The starting design was an 82-residue minibinder directed at a RimJ/RimL family protein N-acetyltransferase from Shimia.

Target sequence: MYGFHALADVPPQLLLSQMNDPRVAEHLPLLRGAFDHAALERFLDGKAARWKGDGLGHWAIWHEGKFLGWGGFEKDGDVWDFGLVLVPEAFGHGGAIARQMVAFAQKDKRIDTIQFLLAPTRRSVKALERMGAVETEKARHDGQTFRRFLLNVS

Starting binder sequence: MSYDVFLVFEDNNGYPQILVFNFDEDDNIDVDDDDDEVDEVLKNIKDPKVRKKAKKIVKKFLKYVRKRGHKPLKIFIVEFED

Structure prediction before any mutation:
């Protein structure tokens, strides 16, 4: 059983451990320095602000009582950006979680188009292509270049 | 054939949370008593064996959410091939 719950309810040590793992950090090119309690507070405050502003946001993701990571939807202009950051032990869950989030989006009246921004270091996009996502122009955020895919779910 | 059973519910802050239970047609799920309210949600599932399994899951999900005072928003099932 997967659960998608509030990020603020995650025990802090789970998020600190995840975000300081080098295998996770290689997929987050915008992350700088060690992820301490002050960084965690800013991260949680930023995520709470997205929930309040957009009406959707990022969840803590659980499977069989284990924390898998975090991800969800944040508004980016006229599209909804899907982000997913897993602990290394949960990398095999990425396909199932992505399928579940696309199914949620198909049933949510707020979401017409999902955007996927992939760091240049991402190893595979085949799962996105199998779902029907189409690569578009690269995106730039904070001086970093991302591969960009769009999926219509309306 | 595999299935995802979704329950979307609203937390105390008014934000959606989600439960997803995955099963395939060969999984064993204990049989429970019928519940007419749950039957309406699942009426479009043609296979009665799959519908019975999904019904048990939905009853567990609703019990989980109601025990916590959260508000169920929607229930649906998705069929897929691995």
């Amino acid at each position: 059983m997967y659960g998608f719950h509030a990020l603020a309810d995650v025990p802090p040590q789970l998020l600190l451990s995840q975000m300081n793992d080098p295998r996770v950090a290689e997929h987050l090119p915008l992350l700088r320095g060690a992820f301490d309690h002050a960084a965690l507070e800013r991260f949680l405050d930023g995520k709470a602000a997205r929930w309040k502003g957009d009406g959707l946001g990022h969840w803590a993701i659980w499977h069989e009582g284990k924390f898998l990571g975090w991800g969800g939807f944040e508004k980016d202009g006229d599209v909804w950006d899907f982000g997913l950051v897993l602990v290394p032990e949960a990398f095999g869950h990425g396909g199932a979680i992505a399928r579940q989030m696309v199914a949620f989006a198909q049933k949510d009246k707020r979401i017409d188009t999902i955007q996927f921004l992939l760091a240049p270091t991402r190893r595979s996009v085949k799962a996105l292509e199998r779902m029907g996502a189409v690569e578009t122009e690269k995106a730039r955020h904070d001086g970093q270049t991302f591969r960009r895919f769009l999926l219509n779910v309306s | 054939m595999s299935y995802d059973v979704f329950l979307v519910f609203e937390d105390n802050n008014g934000y959606p949370q989600i439960l997803v239970f995955n099963f395939d047609e060969d999984d064993n799920i204990d049989v429970d008593d019928d519940d007419d309210e749950v039957d309406e949600v699942l009426k479009n599932i043609k296979d009665p064996k799959v519908r019975k399994k999904a019904k048990k899951i939905v009853k567990k999900f609703l019990k989980y959410v109601r025990k916590r005072g959260h508000k169920p928003l929607k229930i649906f099932i998705v069929e897929f091939e691995d």

All structures and outcomes here were computed, not measured by experiment.

The binder's second strand ran alongside the target's N-terminal strand, with backbone hydrogen bonds joining binder Ile18 to target Phe4 and binder Val20 to target Tyr2. Its first and third strands lay against the target helix spanning Arg99 to Lys107. Each round made several substitutions in the binder and was compared with the baseline, the best design up to that point.

## Round 1

In Phe6Ile/Tyr15Leu/Pro16Glu/Lys74Asn, Phe6 had rested on target Gln100 and Ala103, Tyr15 and Pro16 on target Trp51, and Lys74 had hydrogen-bonded to the backbone of target Lys107. Against the baseline, the variant was predicted to be a far poorer binder. It had no reliable pose, so its contacts were unknown. Removing rings while placing a charge beside a tryptophan may have been costly.

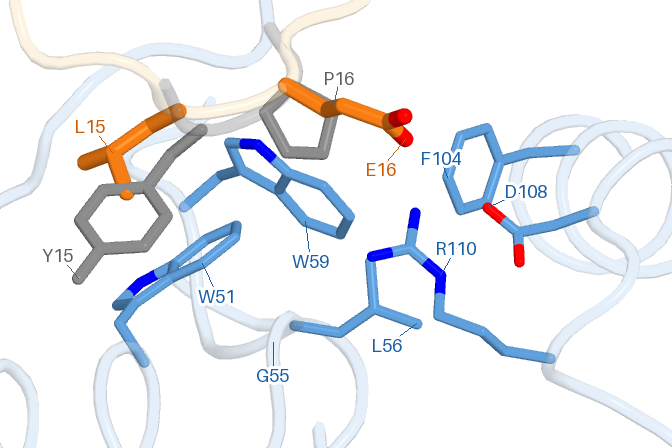
Pro16Glu and Tyr15Leu, overlaid on the baseline pose near target Trp51 and Trp59, with old side chains gray, new ones orange and target residues blue. Each close-up shows one of several predicted models, with close polar atoms joined by dashes; the text follows the consensus of the predictions, so the two can differ.

## Round 2

Leu19Met/Tyr64His/Lys74Met replaced Lys74 and two residues that only grazed the target's N-terminal strand. According to the model, binding was likely about the same, and the baseline stood. Met19 reached target Met1, His64 made no lasting contact, and Met74 lay against target Lys107. The Lys74 hydrogen bond thus appeared dispensable, at least with packing in its place.

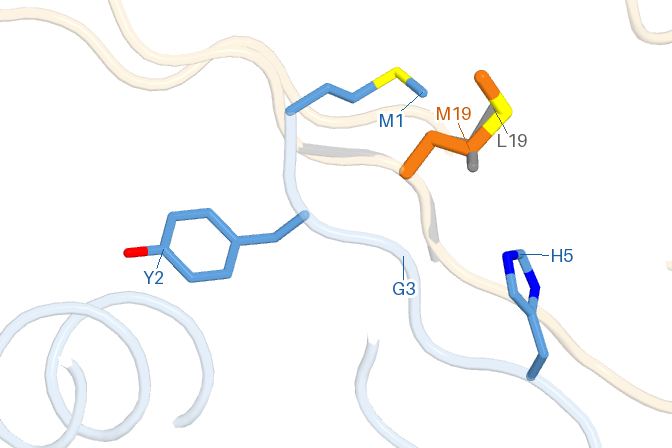
Leu19Met beside target Met1, Tyr2, Gly3 and His5.

## Round 3

Asp4Leu/Phe6Tyr/Phe9Met/Pro16Ser altered Phe6 and Pro16 again, along with Asp4, which formed a salt bridge with target Arg99, and Phe9, which lay on target His5. The expected effect on affinity was strongly detrimental. Tyr6 added a hydrogen bond to the backbone of target Gln100, but Leu4 gave up the salt bridge, Met9 scarcely reached target His5, and Ser16 left target Trp51. The losses presumably outweighed the gain.

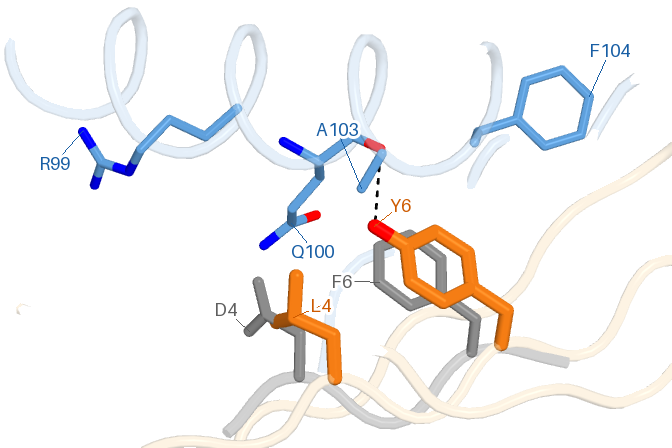
Phe6Tyr and Asp4Leu near target Arg99, Gln100, Ala103 and Phe104.

## Round 4

Phe9Leu/Tyr15Leu/Gln17Trp/Val20Lys changed Phe9 and Tyr15, plus Gln17, hydrogen-bonded to target His5, and Val20, nestled against target Phe4 and Gln100. The predicted outcome was a greatly destabilized complex. No dependable pose emerged. One plausible cause was the long, charged lysine in a position that had held a compact nonpolar side chain.

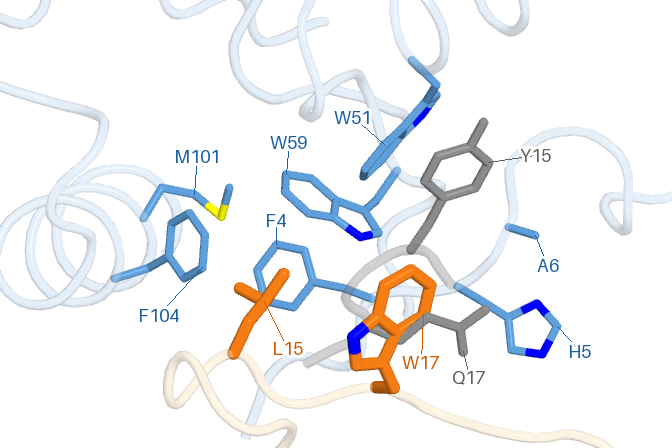
Gln17Trp and Tyr15Leu near target His5, Trp51 and Trp59.

## Round 5

Phe6Ile/Tyr15Leu/Gln17Glu/Lys74Asn repeated three substitutions from round 1 and put an acid in place of the glutamine facing target His5. Relative to the baseline, it was predicted to bind far more poorly, and the model could not place it with confidence. Since Pro16 was intact this time, suspicion fell on the shared substitutions, though none was isolated.

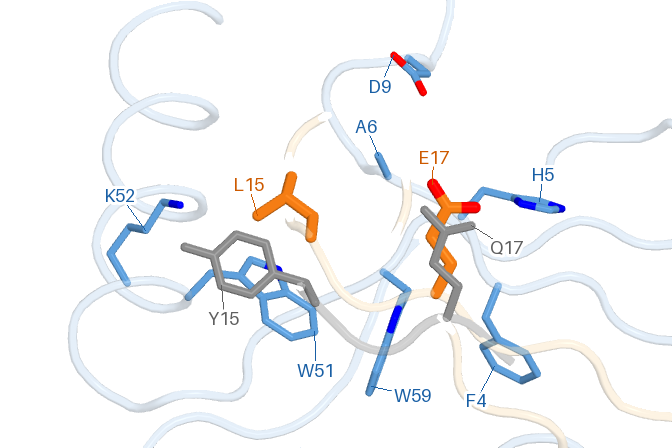
Gln17Glu and Tyr15Leu near target His5, Asp9 and Trp51.

## Round 6

Tyr15Arg/Val20Asn/Asn22Ala/Phe61Met involved Tyr15 and Val20, together with Asn22, at the fringe of target Arg99, and Phe61, which covered target Met1. From what the model showed, binding was likely much diminished. Arg15 formed a salt bridge with target Asp9, and Asn20 hydrogen-bonded to target Gln100. However, they no longer packed on target Trp51 and Phe4, respectively. The new polar bonds apparently did not repay the lost nonpolar contact.

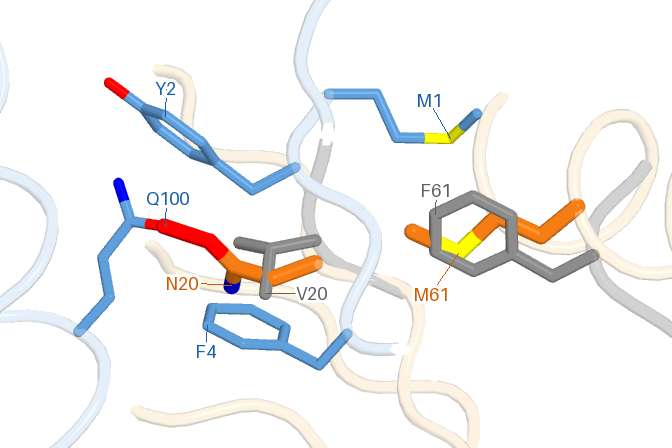
Val20Asn and Phe61Met near target Met1, Tyr2, Phe4 and Gln100.

## Round 7

Phe6His/Phe9Asp/Gln17Arg/Phe76Leu replaced Phe6, both Phe9 and Gln17 at target His5, and Phe76, which leaned on target Ala103 and Lys107. The computed effect on affinity was severely detrimental, and the pose was uncertain. Losing three phenylalanines probably stripped much of the nonpolar surface from the binding face.

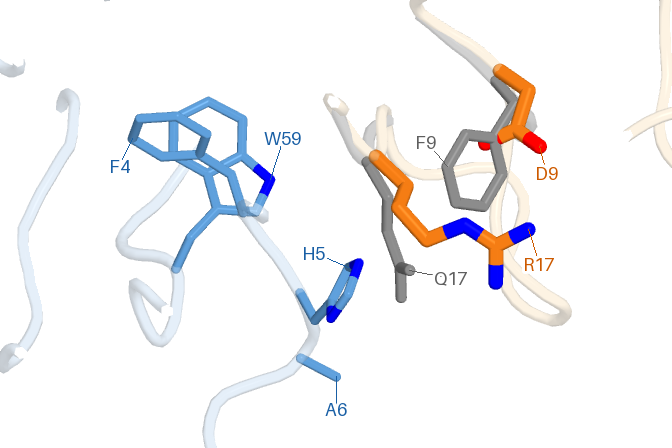
Gln17Arg and Phe9Asp near target Phe4, His5 and Ala6.

## Round 8

Asp4Ser/Phe6Arg/Phe80Leu changed Phe6 on the target helix and both partners of target Arg99, the salt-bridging Asp4 and the packing Phe80. The modelled complex was greatly destabilized, with no trustworthy pose. Removing an acid and adding an arginine beside an already basic helix may have turned attraction into repulsion.

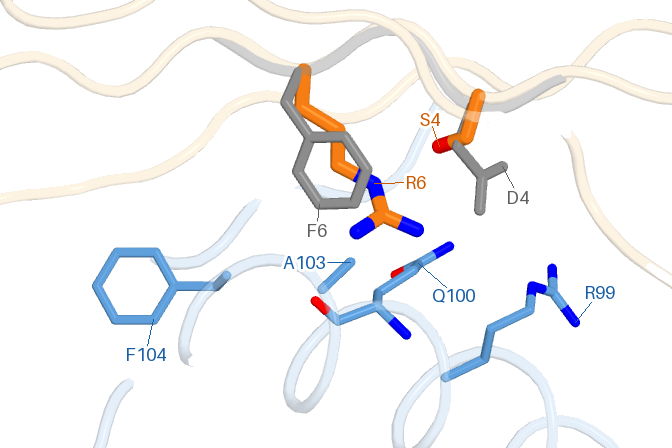
Phe6Arg and Asp4Ser, overlaid on the baseline pose near target Arg99, Gln100 and Ala103.

## Round 9

Phe6Ile/Leu19Tyr/Asn22Gly/Phe80Asp replaced the rings lying on target Gln100, Ala103 and Arg99, as well as the lightly engaged Leu19 and Asn22. Compared with the baseline, the result was predicted to be a much poorer binder. Its position on the target was unresolved. Lost aromatic packing was a possible reason, and glycine, which forms strands poorly, may have added to it.

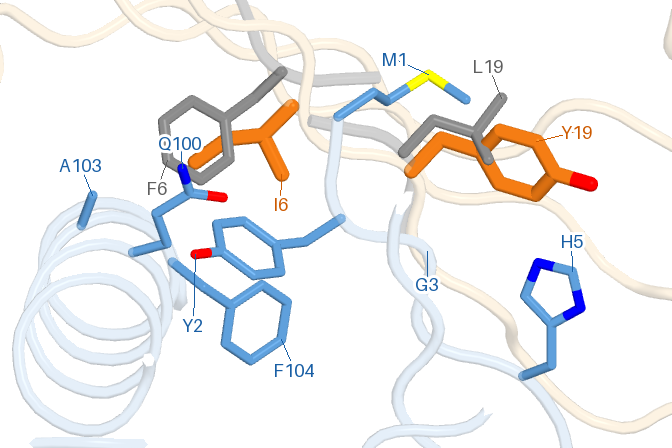
Leu19Tyr and Phe6Ile near target Met1, His5, Gln100 and Ala103.

## Round 10

In Pro16Leu/Ile18Met/Ile45Val/Pro48Glu, Pro16 had touched target Trp51, Ile18 had lain among target Phe4, Trp59 and Phe104, and the other two had no steady contact. By the model's account, binding was likely enhanced, and the variant became the baseline. Leu16 kept target Trp51 and a backbone hydrogen bond to target Trp59 while also reaching target Phe104. Met18 retained target Phe4 and Phe104, though not Trp59. The pair may have fitted this aromatic patch better, but neither was tested alone.

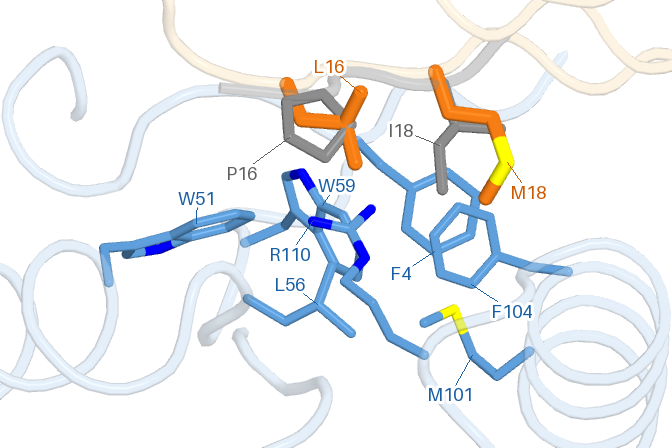
Ile18Met and Pro16Leu among target Phe4, Trp51, Trp59 and Phe104.

## Round 11

Asn13Lys/Val31Thr/Lys49Leu changed two loop residues and one helix residue, none in steady contact with the target. The expected effect on affinity was beneficial, and all three were carried forward. The new side chains also stayed clear of the target, although binder Leu19 now packed on target Met1. The contacts did little to explain the gain.

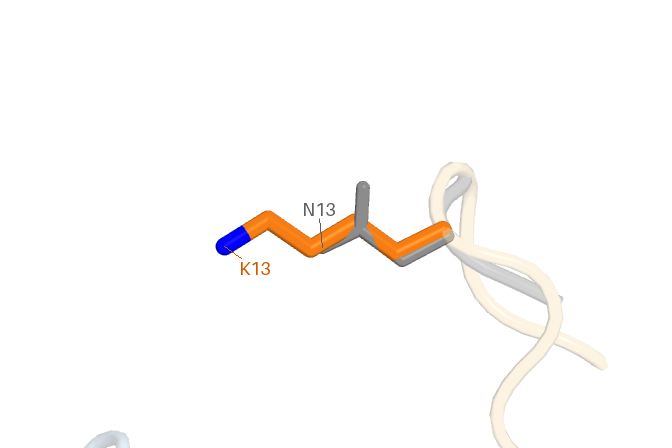
Asn13Lys, with no target residue close enough to be drawn.

## Round 12

Val8Pro/Gln17Glu/Asp35Asn/Phe61Leu affected Val8 on target Phe104, Gln17 on target His5, Phe61 on target Met1, and the noncontacting Asp35. The complex was predicted to be about as stable as before, so the baseline was retained. Glu17 and Leu61 preserved their predecessors' contacts, while Pro8 lost target Phe104. Binder Leu16 gained packing on target Trp59, perhaps compensating. Gln17Glu was therefore unlikely to have been the main trouble in round 5.

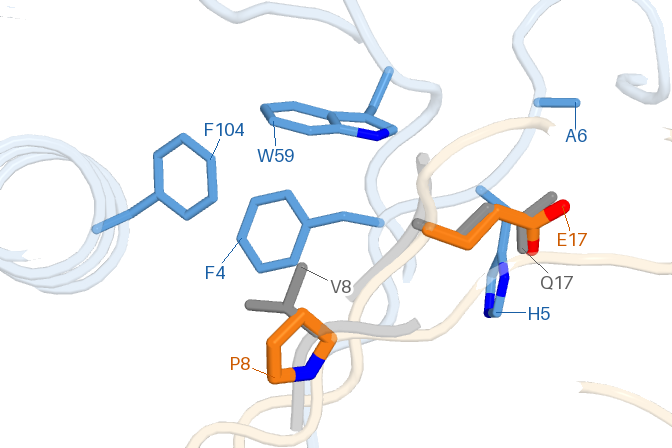
Gln17Glu and Val8Pro near target His5 and Phe104.

## Round 13

Asp4Glu/Met18Trp/Val20Gln/Phe21Tyr enlarged the acid paired with target Arg99, both residues packed on target Phe4, and Phe21 on target Met1. Against the baseline, it was predicted to be a far poorer binder, and no convincing pose was found. Tryptophan may have crowded the aromatic patch, and position 20 again carried a polar side chain, as in rounds 4 and 6.

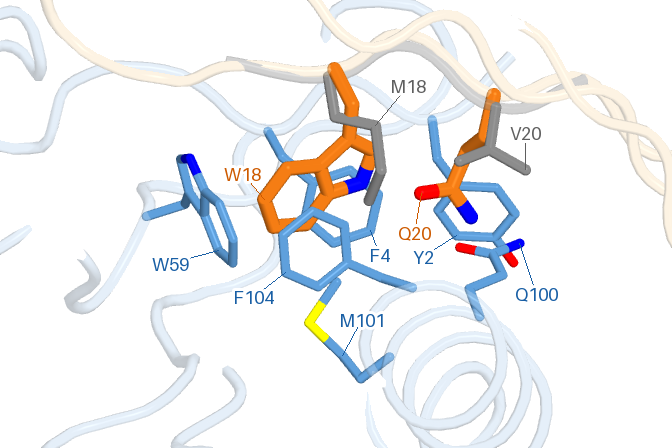
Met18Trp and Val20Gln, overlaid on the baseline pose near target Phe4, Gln100 and Phe104.

## Round 14

In Tyr15Gly/Gln17Glu/Asn22Ser/Phe80Tyr, Tyr15 had by now lost steady contact with the target, Gln17 still bonded to target His5, and Asn22 brushed target Arg99 while Phe80 packed on it. The model indicated that binding was likely enhanced, and this became the baseline. Ser22 and Tyr80 both hydrogen-bonded to target Arg99, with the ring's packing preserved. Glu17 kept its bond despite a nearby like charge, target Asp9, and binder Val78 took over target Ala103 from binder Phe76. The hydroxyl bonds were the likeliest source of the gain, since they added to existing packing.

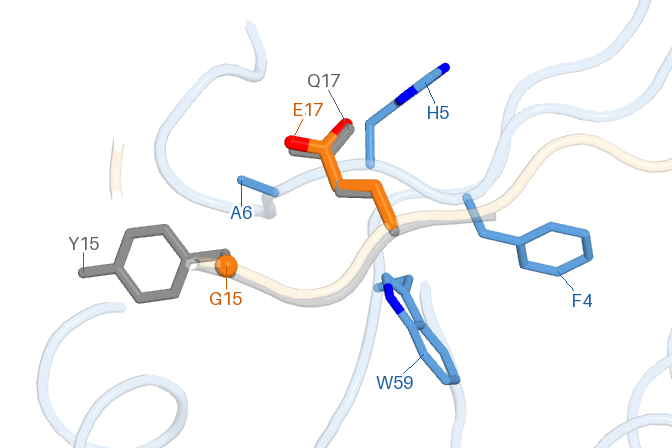
Gln17Glu and Tyr15Gly near target His5, Ala6 and Trp59.

## Round 15

Leu16Met/Glu17Trp/Leu19Asn/Phe76Tyr replaced residues touching target Trp51, His5, Met1 and Lys107, respectively. The computed effect on affinity was detrimental. Trp17 spread across target His5, Ala6, Trp51 and Trp59 but lost the hydrogen bond to His5, which Asn19 now supplied. Binder Val8 and Phe61 slipped off target Phe104 and Met1. The bulky indole may have shifted the binder, so broader contact at one position did not mean a better overall fit.

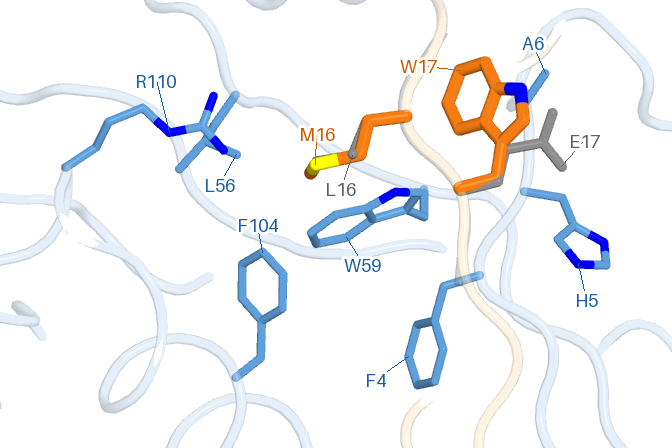
Leu16Met and Glu17Trp near target His5, Trp59 and Phe104.

## Round 16

Phe6Leu/Leu19Met/Tyr64Trp changed Phe6 on target Gln100 and Ala103, Leu19 on target Met1, and Tyr64, which skimmed target His5. The predicted outcome was a less stable complex. Leu6 hardly reached the helix, Met19 kept target Met1, and Trp64 made no lasting contact. Binder Tyr80 also lost its hydrogen bond to target Arg99. Because round 2 had tolerated Leu19Met and a change at position 64, the missing Phe6 ring was the most probable cause.

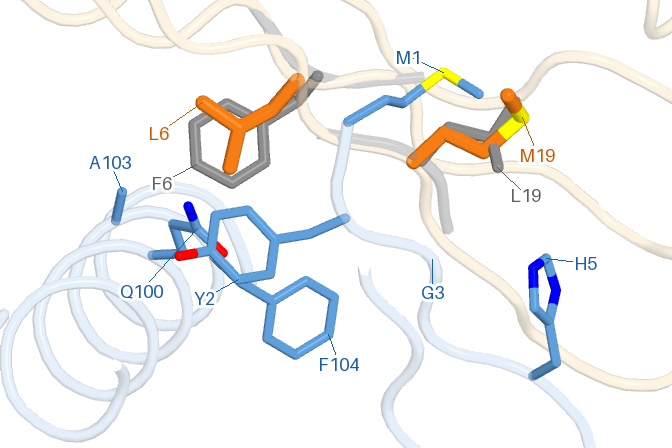
Leu19Met and Phe6Leu near target Met1, Gln100, Ala103 and Phe104.

## Round 17

Phe9Leu/Glu17Pro/Phe21Trp/Phe61Tyr altered Phe9, now only grazing target His5, Glu17, bonded to that histidine, and the phenylalanines on target Met1. Relative to the baseline, it was predicted to bind far more poorly and had no reliable pose. Proline lacks a backbone amide hydrogen and may have distorted the pairing strand, while larger rings may have crowded target Met1.

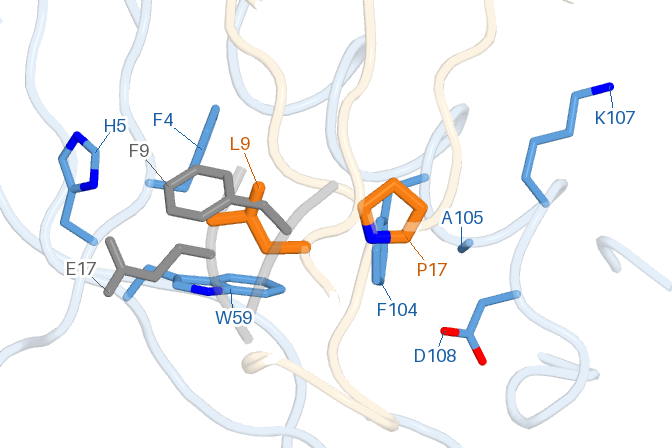
Glu17Pro and Phe9Leu, overlaid on the baseline pose near target Phe4, His5 and Trp59.

## The final design

The best design was that of round 14, carrying the substitutions from rounds 10, 11 and 14.

Final binder sequence: MSYDVFLVFEDNKGGLEMLVFSFDEDDNIDTDDDDDEVDEVLKNVKDELVRKKAKKIVKKFLKYVRKRGHKPLKIFIVEYED

It was predicted to bind far better than the starting design, with a confidently modelled interface. That model also showed a salt bridge between binder Lys13 and target Asp9, which had not appeared when the lysine was introduced.

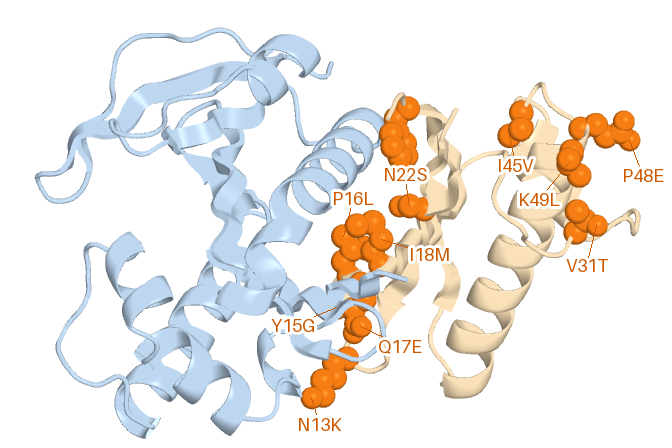
The final complex, with the target pale blue, the binder pale orange and side chains that differ from the start shown as orange spheres.

## What the target wants

The predictions favored a binder strand paired through positions 18 and 20 with target Phe4 and Tyr2. Medium-sized nonpolar side chains, binder Leu16, Met18 and Val20, suited the aromatic patch of target Phe4, Trp51 and Phe104. Glutamine or glutamate at binder position 17 served target His5, and binder Leu19, Phe21 and Phe61 covered target Met1.

Along the target helix, the models favored binder Phe6 over target Gln100 and Ala103, and every variant that replaced it fared worse. Target Arg99 was best met by an acid, hydroxyl groups and a ring, supplied by binder Asp4, Ser22 and Tyr80. Binder positions 8, 15, 61 and 74 each tolerated at least one replacement.

Because substitutions came in groups, the warnings remain inferences. The predictions argued against losing binder Phe6 or Asp4, polar side chains at positions 16 and 20, tryptophan at 17 or 18, proline at 17, and larger rings at 21. New polar bonds appeared most useful when the nonpolar packing around them was kept.